# Substitutions in a nanobody against PTS sugar transporter subunit IIB

The target was subunit IIB of a PTS sugar transporter from Erysipelotrichia, or possibly one domain of it. Its site combined a largely hydrophobic helical surface with polar groups on neighbouring loops.

Target sequence: MISVIRIDDRLLHGQVALLWTQTYSIHTVVIVNDKVVNDEFLKMTLGLAKPIGVELKIISVADGIAYMREQIETTRRVMVIINNLLDAKRIFDELDLPSLNFGNLRERADSARYAPAISLTSEDIEICKYLLDKGVELEIRRTPDESKTLIKKLLNK

Starting nanobody: DVQLVESGGGLVQAGGSLGLSCAASGTIFFINLMGWYRQAPGKQREMVATSNNEGRTLYADSAKGRFTISRDNAKNTVYLQMNSLKPEDTAVYYCNYLAYSEDDEKTSYWGQGTQVTVSS

Predicted structure:
């Protein structure tokens, strides 16, 4: 089953990896990214954050969607990590998943801050509205024990 | 903090061999990367070889087939065996230790460097 899908522009990093994998009893962390899959050094550095006893996969977006489709019906607890909203849209266009966690998405060109760790571009906002219209929960938590802050509320007047 | 002590640098003729070692001490993290970088005068520091504590290795194209990285995890020590050395390998070689700190910070520690000079 897909226990959580998280946006984090650092992808996988130590304390966050430990907290999320323990809270959801995660068997497998899957980083889905078309650039990282071809960068062997970056894959090794991401491996530094892998908790003991957790499997780490680093795969393309296309392979990630196929893998997620297979795992929805299994008992293996899977955490999926992406680093951008374009890839989130690709995933949610193909899979009927209920929620997306916003962990960290820092300032970029043409972005505006909507929460302490979340900056969104105009394109990001369009994707958020699109996902909200599909009934997807968009929630902000850095750690799993925090209260959710809903993107929907931050975009409303 | 992590302290790194490098050794094994020196002068060698082209075609020769040289072995480098680097011992890490202080606050040791169970999961880490240890590796070797080099910097020639007027050039950017570049990766030569790196290894994780599970035996996975990665080499720069310039090092493949000539250089071998190995580790002794019990001694927190990394080695670089350099064979078939070329004048282009002349540089200061730096040991690197990369790990996540307790503060969720990916932190890089560097040695002071050891000079490798390959004469023609």
């Amino acid at each position: 089953m897909i226990s959580v899908i998280r946006i984090d522009d650092r992808l996988l990093h130590g304390q966050v990896a430990l907290l999320w994998t323990q809270t959801y009893s995660i068997h497998t962390v899957v980083i889905v990214n078309d650039k990282v899959v071809n960068d062997e050094f970056l894959k090794m550095t991401l491996g530094l954050a892998k908790p003991i006893g957790v499997e780490l996969k680093i795969i393309s977006v296309a392979d990630g969607i196929a893998y997620m489709r297979e795992q929805i019906e299994t008992t293996r607890r899977v955490m999926v990590i992406i680093n951008n909203l374009l890839d989130a849209k690709r995933i949610f266009d193909e899979l009927d998943l209920p929620s997306l966690n916003f962990g960290n998405l820092r300032e970029r060109a043409d972005s505006a801050r909507y929460a302490p760790a979340i900056s969104l571009t105009s394109e990001d906002i369009e994707i958020c509205k699109y996902l909200l219209d599909k009934g997807v929960e968009l929630e902000i938590r850095r750690t799993p024990d925090e209260s959710k802050t809903l993107i929907k509320k931050l975009l409303n007047k | 903090d992590v302290q790194l002590v490098e050794s094994g640098g020196g002068l060698v003729q082209a075609g020769g061999s040289l072995g480098l070692s680097c011992a890490a001490s202080g606050t040791i993290f169970f999961i880490n990367l240890m590796g070797w970088y080099r910097q020639a005068p007027g050039k950017q520091r570049e990766m030569v070889a790196t290894s994780n504590n599970e035996g996975r290795t990665l080499y720069a194209d310039s090092a493949k087939g000539r250089f071998t990285i190995s580790r002794d995890n019990a001694k927190n020590t990394v080695y670089l065996q350099m064979n078939s050395l070329k004048p282009e390998d002349t540089a200061v070689y730096y040991c690197n230790y990369l790990a996540y700190s307790e503060d969720d910070e990916k932190t890089s520690y560097w040695g002071q460097g050891t000079q490798v000079t390959v004469s023609s």

All structures and changes in binding were predicted, not measured. Numbering is sequential along each chain rather than by an antibody scheme, and residues are the binder's unless marked as the target's.

The starting design was the first reference. Ile31, Leu33, Thr50, Leu58 and Leu98 covered a patch formed by target Phe41, Met44, Thr45 and Leu48. In CDR3, Tyr100 and Asp104 reached the region around target His13.

## 1. Arg56Asn and Glu102Pro

Arg56Asn with Glu102Pro was predicted to hurt binding. In CDR2, Arg56 had formed a salt bridge with target Glu40 and rested against target Met44. Asn56 only grazed that methionine, although Asn52 gained contact with it. Position 102 stayed marginal, beside target Gln15. Losing the charge pair was a plausible cost.

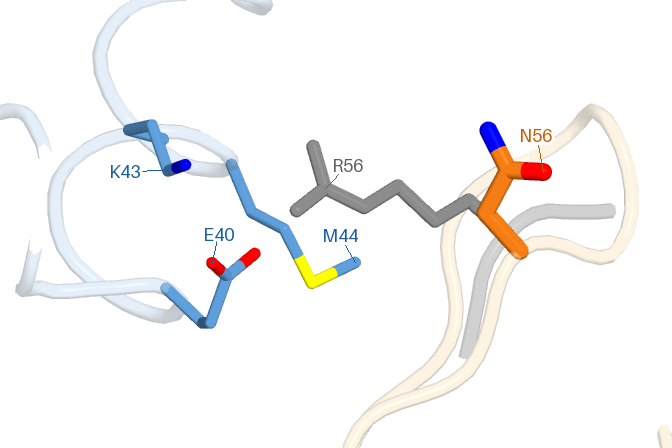
Arg56Asn near target Glu40, Lys43 and Met44, with the old side chain gray, the new one orange and target residues blue. The close-ups each come from a single predicted structure, whose polar contacts are dashed; the text counts only contacts that most of the models share.

## 2. Arg56Met and Tyr100Ile

The modelled interaction of the Arg56Met, Tyr100Ile variant lost much strength against the reference. No reliable pose emerged. Methionine could not preserve the salt bridge, nor could isoleucine's side chain replace tyrosine's hydrogen bond to the target Leu12 backbone, so either loss may have contributed.

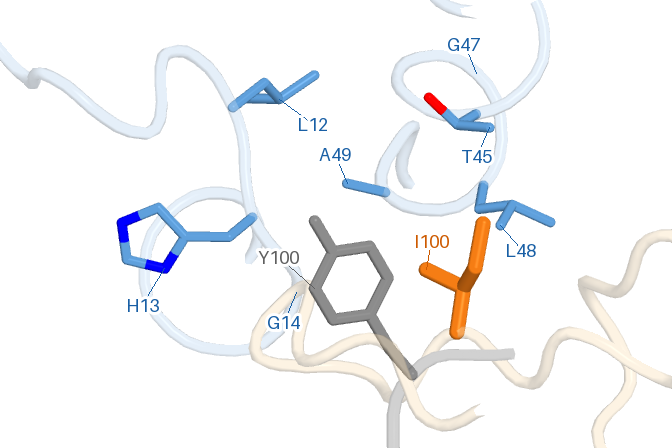
Tyr100Ile laid onto the reference pose, near target Leu12, His13, Leu48 and Ala49.

## 3. Arg56Asn, Glu102Pro and Lys106Leu

With Arg56Asn, Glu102Pro and Lys106Leu, the binder was predicted to outperform the reference. Only Lys106Leu separated it from variant 1, which isolated the benefit in this background. Lysine had scarcely reached target Thr45, whereas leucine packed against it, probably offering the threonine's methyl group a better partner. This variant became the reference.

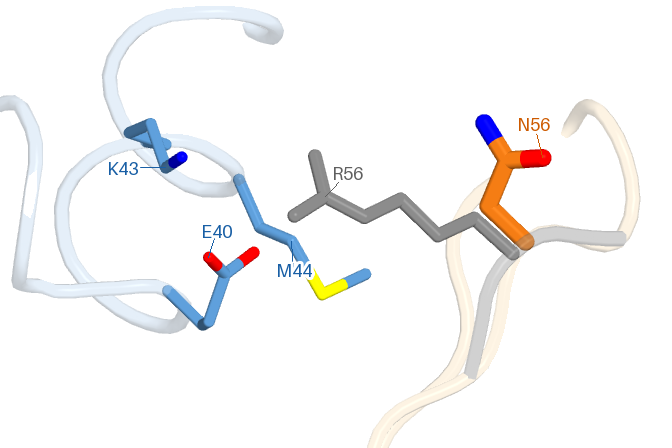
Arg56Asn beside target Glu40, Lys43 and Met44.

## 4. Ile31Asn and Asn52Asp

After Ile31Asn and Asn52Asp, the binder was expected to hold the target more tightly than the reference did. In CDR1, Asn31 kept isoleucine's contact with target Leu48 and added a hydrogen bond to its backbone. Asp52 stayed against target Met44. Elsewhere, Leu33 reached target Phe41 and Asp104 gained a salt bridge with target Arg10, while Tyr100 left target Gly14. The added polar contacts may have explained the gain. Both substitutions were carried forward.

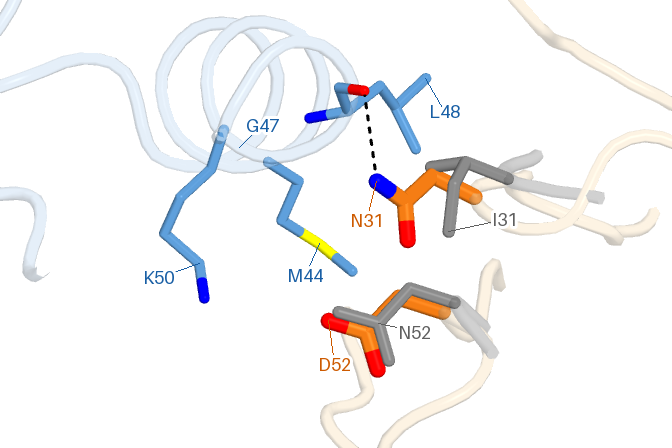
Ile31Asn and Asn52Asp with target Met44, Gly47, Leu48 and Lys50.

## 5. Leu33Thr, Leu58Trp and Tyr100Glu

Next came Leu33Thr, Leu58Trp and Tyr100Glu, which greatly hurt predicted binding. The variant could not be placed confidently. Both leucines had contacted target Phe41 and Met44, and the tyrosine had covered target Leu48. Reduced packing, crowding and a buried charge were all possible causes.

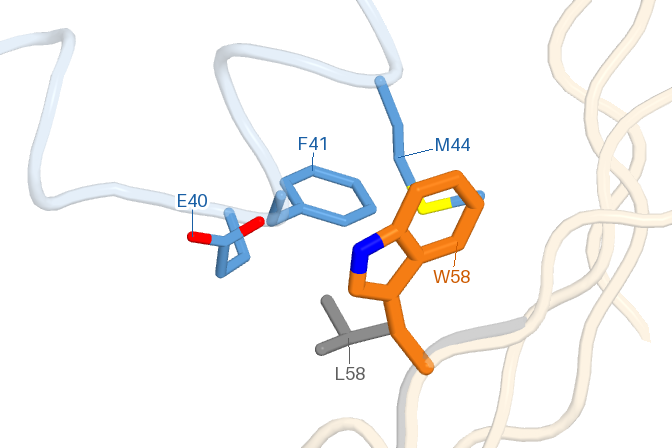
Leu58Trp superimposed on the reference pose, near target Glu40, Phe41 and Met44.

## 6. Leu33Met and Tyr100Leu

The computed interaction of the Leu33Met, Tyr100Leu variant gained strength over the reference. Flexible Met33 added target Thr45 to leucine's contacts. Leu100 retained target Leu48 and Ala49 but gave up target His13 and the hydrogen bond to target Leu12, so that bond appeared dispensable. Asn31 gained a hydrogen bond to the target Lys50 backbone, while Leu58 left target Met44 and Asp104 lost its salt bridge. A better fit along the helix may have outweighed the losses. This variant became the reference.

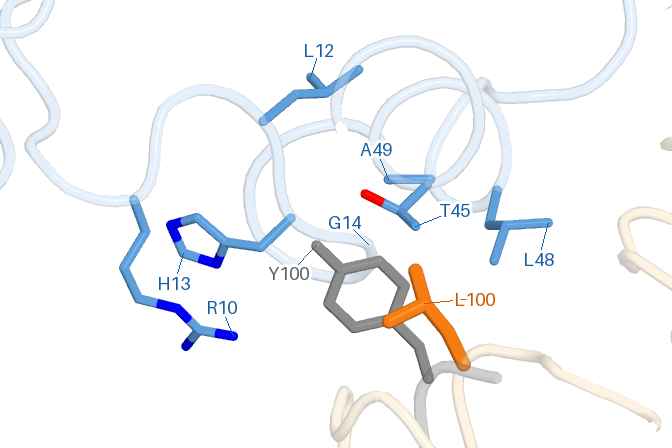
Tyr100Leu among target Leu12, His13, Leu48 and Ala49.

## 7. Asn31Trp, Leu98Trp and Asp104Ser

Assessed together, Asn31Trp, Leu98Trp and Asp104Ser left predicted binding far below the reference. The tryptophans added packing, Trp31 with target Lys50 and Trp98 with target Phe41, but position 31 lost its hydrogen bond to target Leu48. Ser104 kept the backbone bonds to target Arg10 and Gly14 yet lost the bond to target His13. Extra bulk apparently could not replace these polar contacts.

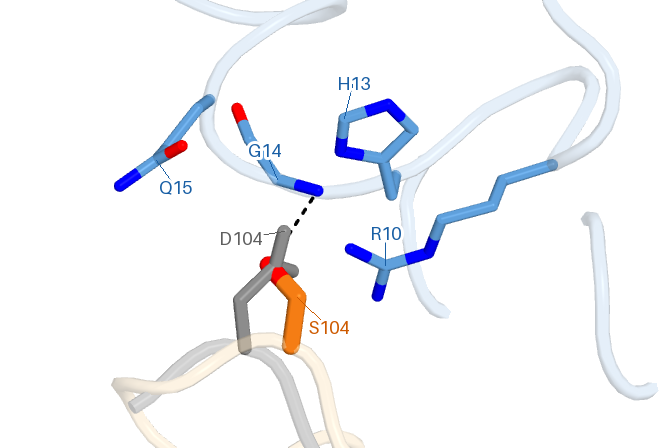
Asp104Ser with target Arg10, His13, Gly14 and Gln15.

## 8. Phe30Ile and Met33Leu

After Phe30Ile and Met33Leu, the modelled binder held on about as tightly as the reference. Ile30 lost most of phenylalanine's contact with target Ile52, and Leu33 released target Phe41 and Thr45. New contacts from Leu58 to target Met44 and from Asp104 to target Gln15 may have compensated. Neither substitution was kept.

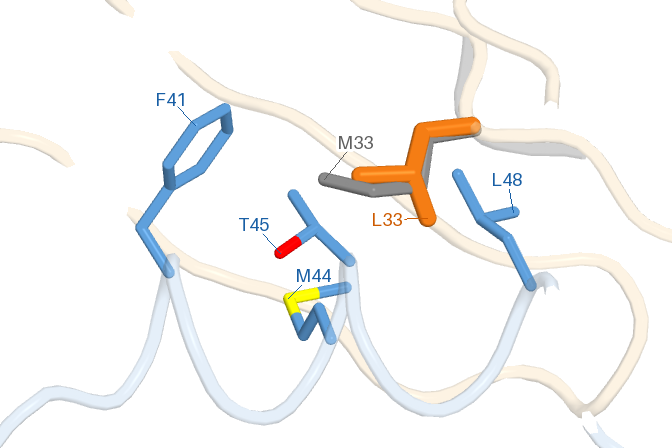
Met33Leu facing target Phe41, Met44, Thr45 and Leu48.

## 9. Asp52Met and Leu100Ile

Asp52Met with Leu100Ile was predicted to hurt binding. Met52 extended beyond target Met44 to target Gly47 and Leu48, and Ile100 kept leucine's partners. However, Glu54 lost its salt bridge with target Lys50, which perhaps outweighed the added packing. The reference stood.

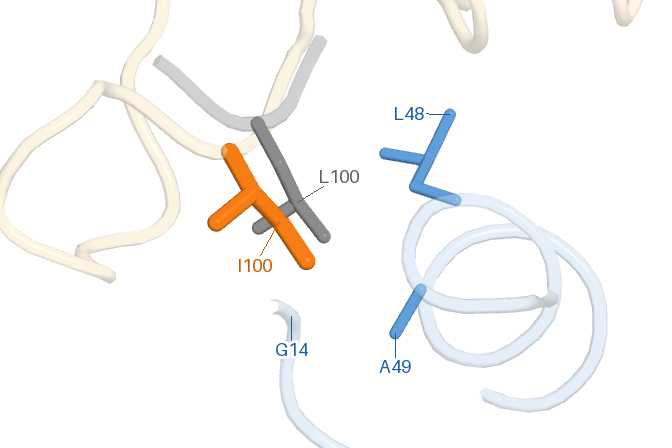
Leu100Ile near target Gly14, Leu48 and Ala49.

## 10. Phe30Trp, Asp52Leu and Leu58His

The predicted interaction weakened sharply with Phe30Trp, Asp52Leu and Leu58His. Trp30 retained target Ile52 and Leu52 added target Leu48, but the more polar His58 traded target Phe41 for Met44. Thr50 also left target Phe41, Asp104 stopped packing against target His13, and Leu106 left target Thr45. These scattered losses suggested a poorer overall fit.

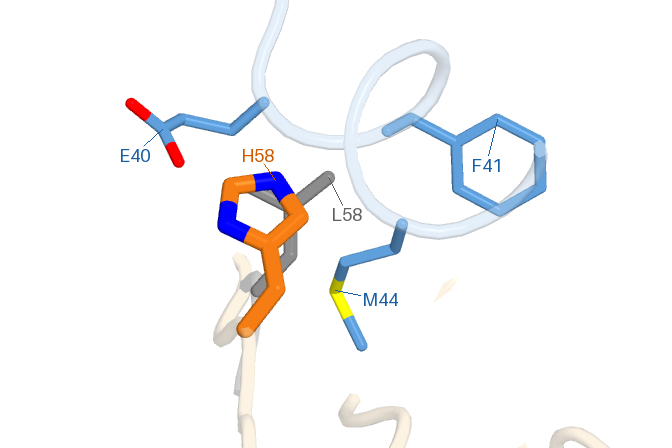
Leu58His beside target Glu40, Phe41 and Met44.

## 11. Asn32Tyr and Leu58Phe

With Asn32Tyr and Leu58Phe, the binder was computed to underperform the reference by a wide margin. Its pose was uncertain. Asn32 had only brushed target Leu48, while Leu58 had lain against target Glu40 and Phe41. An aromatic ring may have crowded either position.

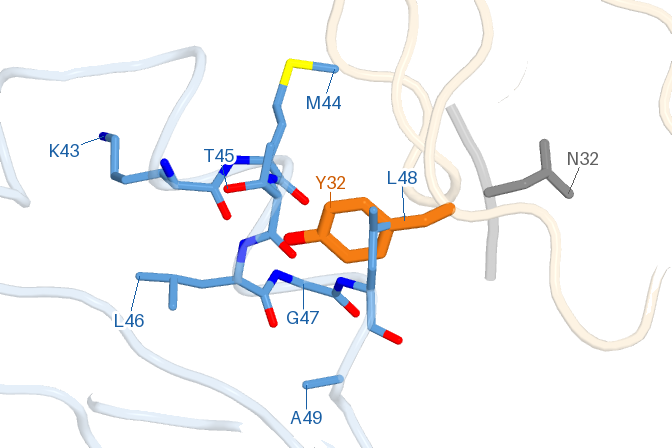
Asn32Tyr laid onto the reference pose, along target Lys43 to Ala49.

## 12. Ser51Phe, Asp52His and Leu106Thr

After Ser51Phe, Asp52His and Leu106Thr, the binder was expected to hold on far more loosely than the reference. Phe51 lost serine's faint contact with target Met44, and His52 merely skimmed the helix where aspartate had packed. The shorter Thr106 lost target Thr45, consistent with the value of leucine in variant 3.

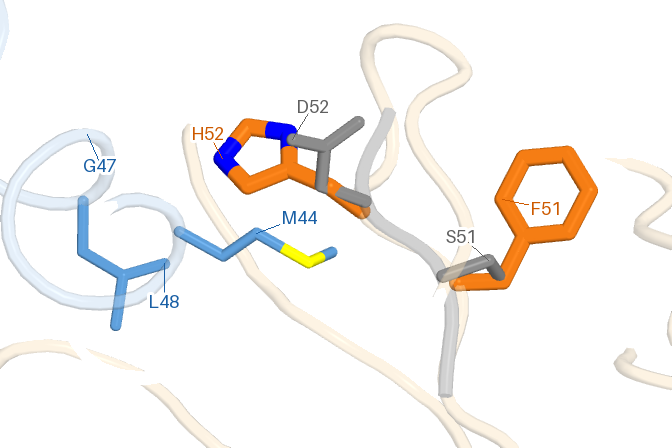
Asp52His and Ser51Phe near target Met44, Gly47 and Leu48.

## 13. Asp52Ile and Ala99Phe

Next came Asp52Ile and Ala99Phe, which severely hurt modelled binding. Ile52 added contacts with target Gly47 and Leu48, while position 99 stayed at the fringe of target Leu48. The contacts did not explain the decline.

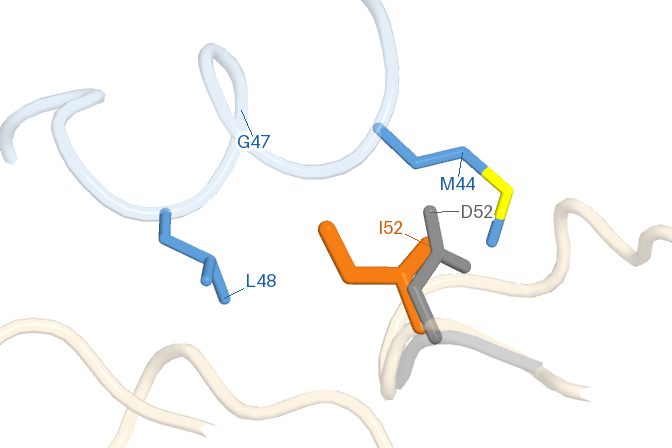
Asp52Ile with target Met44, Gly47 and Leu48.

## 14. Asn32Phe and Met33Gln

The Asn32Phe, Met33Gln variant lost much predicted binding strength against the reference. No dependable pose was found. Met33 had spanned the hydrophobic patch, where glutamine's amide would probably be costly to bury. Phenylalanine at the previously peripheral position 32 may also have disturbed CDR1.

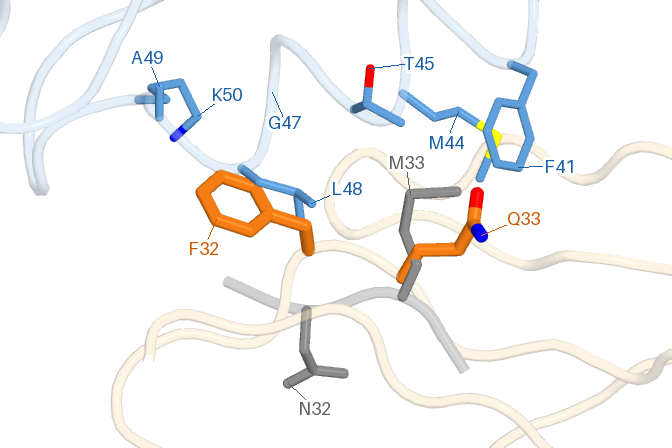
Met33Gln and Asn32Phe overlaid on the reference pose, near target Phe41, Met44, Thr45 and Leu48.

## 15. Asn32Gly and Leu98Lys

Assessed with Asn32Gly and Leu98Lys, the binder fell far short of the reference in predicted binding. Leu98 had lightly touched the hydrophobic patch, whereas Lys98 brought a charged side chain against target Phe41. Gly32 stayed marginal, but Phe30 lost target Ile52, and Asn31 lost both its packing with target Leu48 and its bond to target Lys50. Charge burial or a loosened CDR1 could have been responsible.

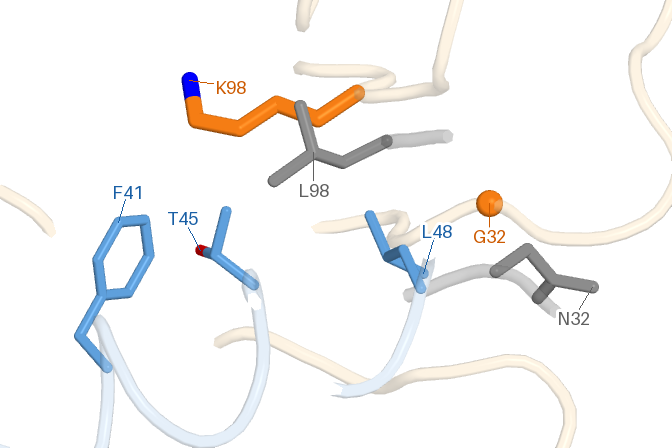
Leu98Lys and Asn32Gly with target Phe41, Thr45 and Leu48.

## The resulting design and the target's preferences

Variant 6 was the best overall, carrying Ile31Asn, Leu33Met, Asn52Asp, Arg56Asn, Tyr100Leu, Glu102Pro and Lys106Leu. Its interface was confidently modelled, and its predicted binding was far better than that of the starting design.

Final sequence: DVQLVESGGGLVQAGGSLGLSCAASGTIFFNNMMGWYRQAPGKQREMVATSDNEGNTLYADSAKGRFTISRDNAKNTVYLQMNSLKPEDTAVYYCNYLALSPDDELTSYWGQGTQVTVSS

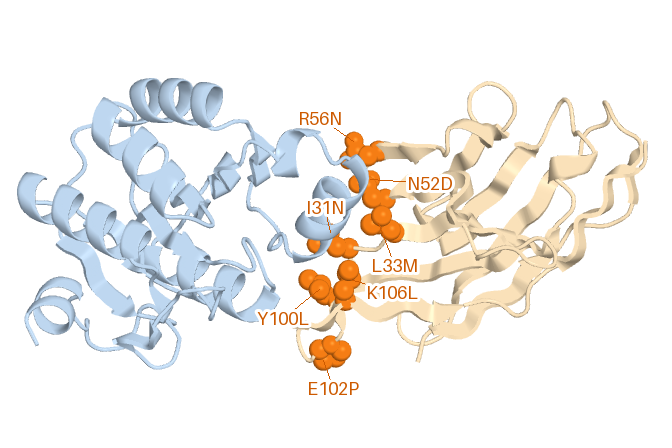
The final complex, with the target pale blue, the binder pale orange and the side chains that differ from the start as orange spheres.

The predictions favored aliphatic side chains over the target's helical patch: methionine or perhaps leucine at 33, and leucine at 58, 100 and 106, with only Leu106's benefit isolated. Thr50 and Asp52 also covered the patch, and Phe30 met target Ile52. Around this core, they favored polar partners: Asn31 for the backbone of target Leu48 and Lys50, Glu54 for that lysine's charge, and Asp104 for target His13.

They disfavored variants with aromatic rings at 32 or 58, polar residues at 33, lysine or tryptophan at 98, or bulkier replacements for Asp52, although each came with other substitutions. More hydrophobic contact alone did not ensure better predicted binding.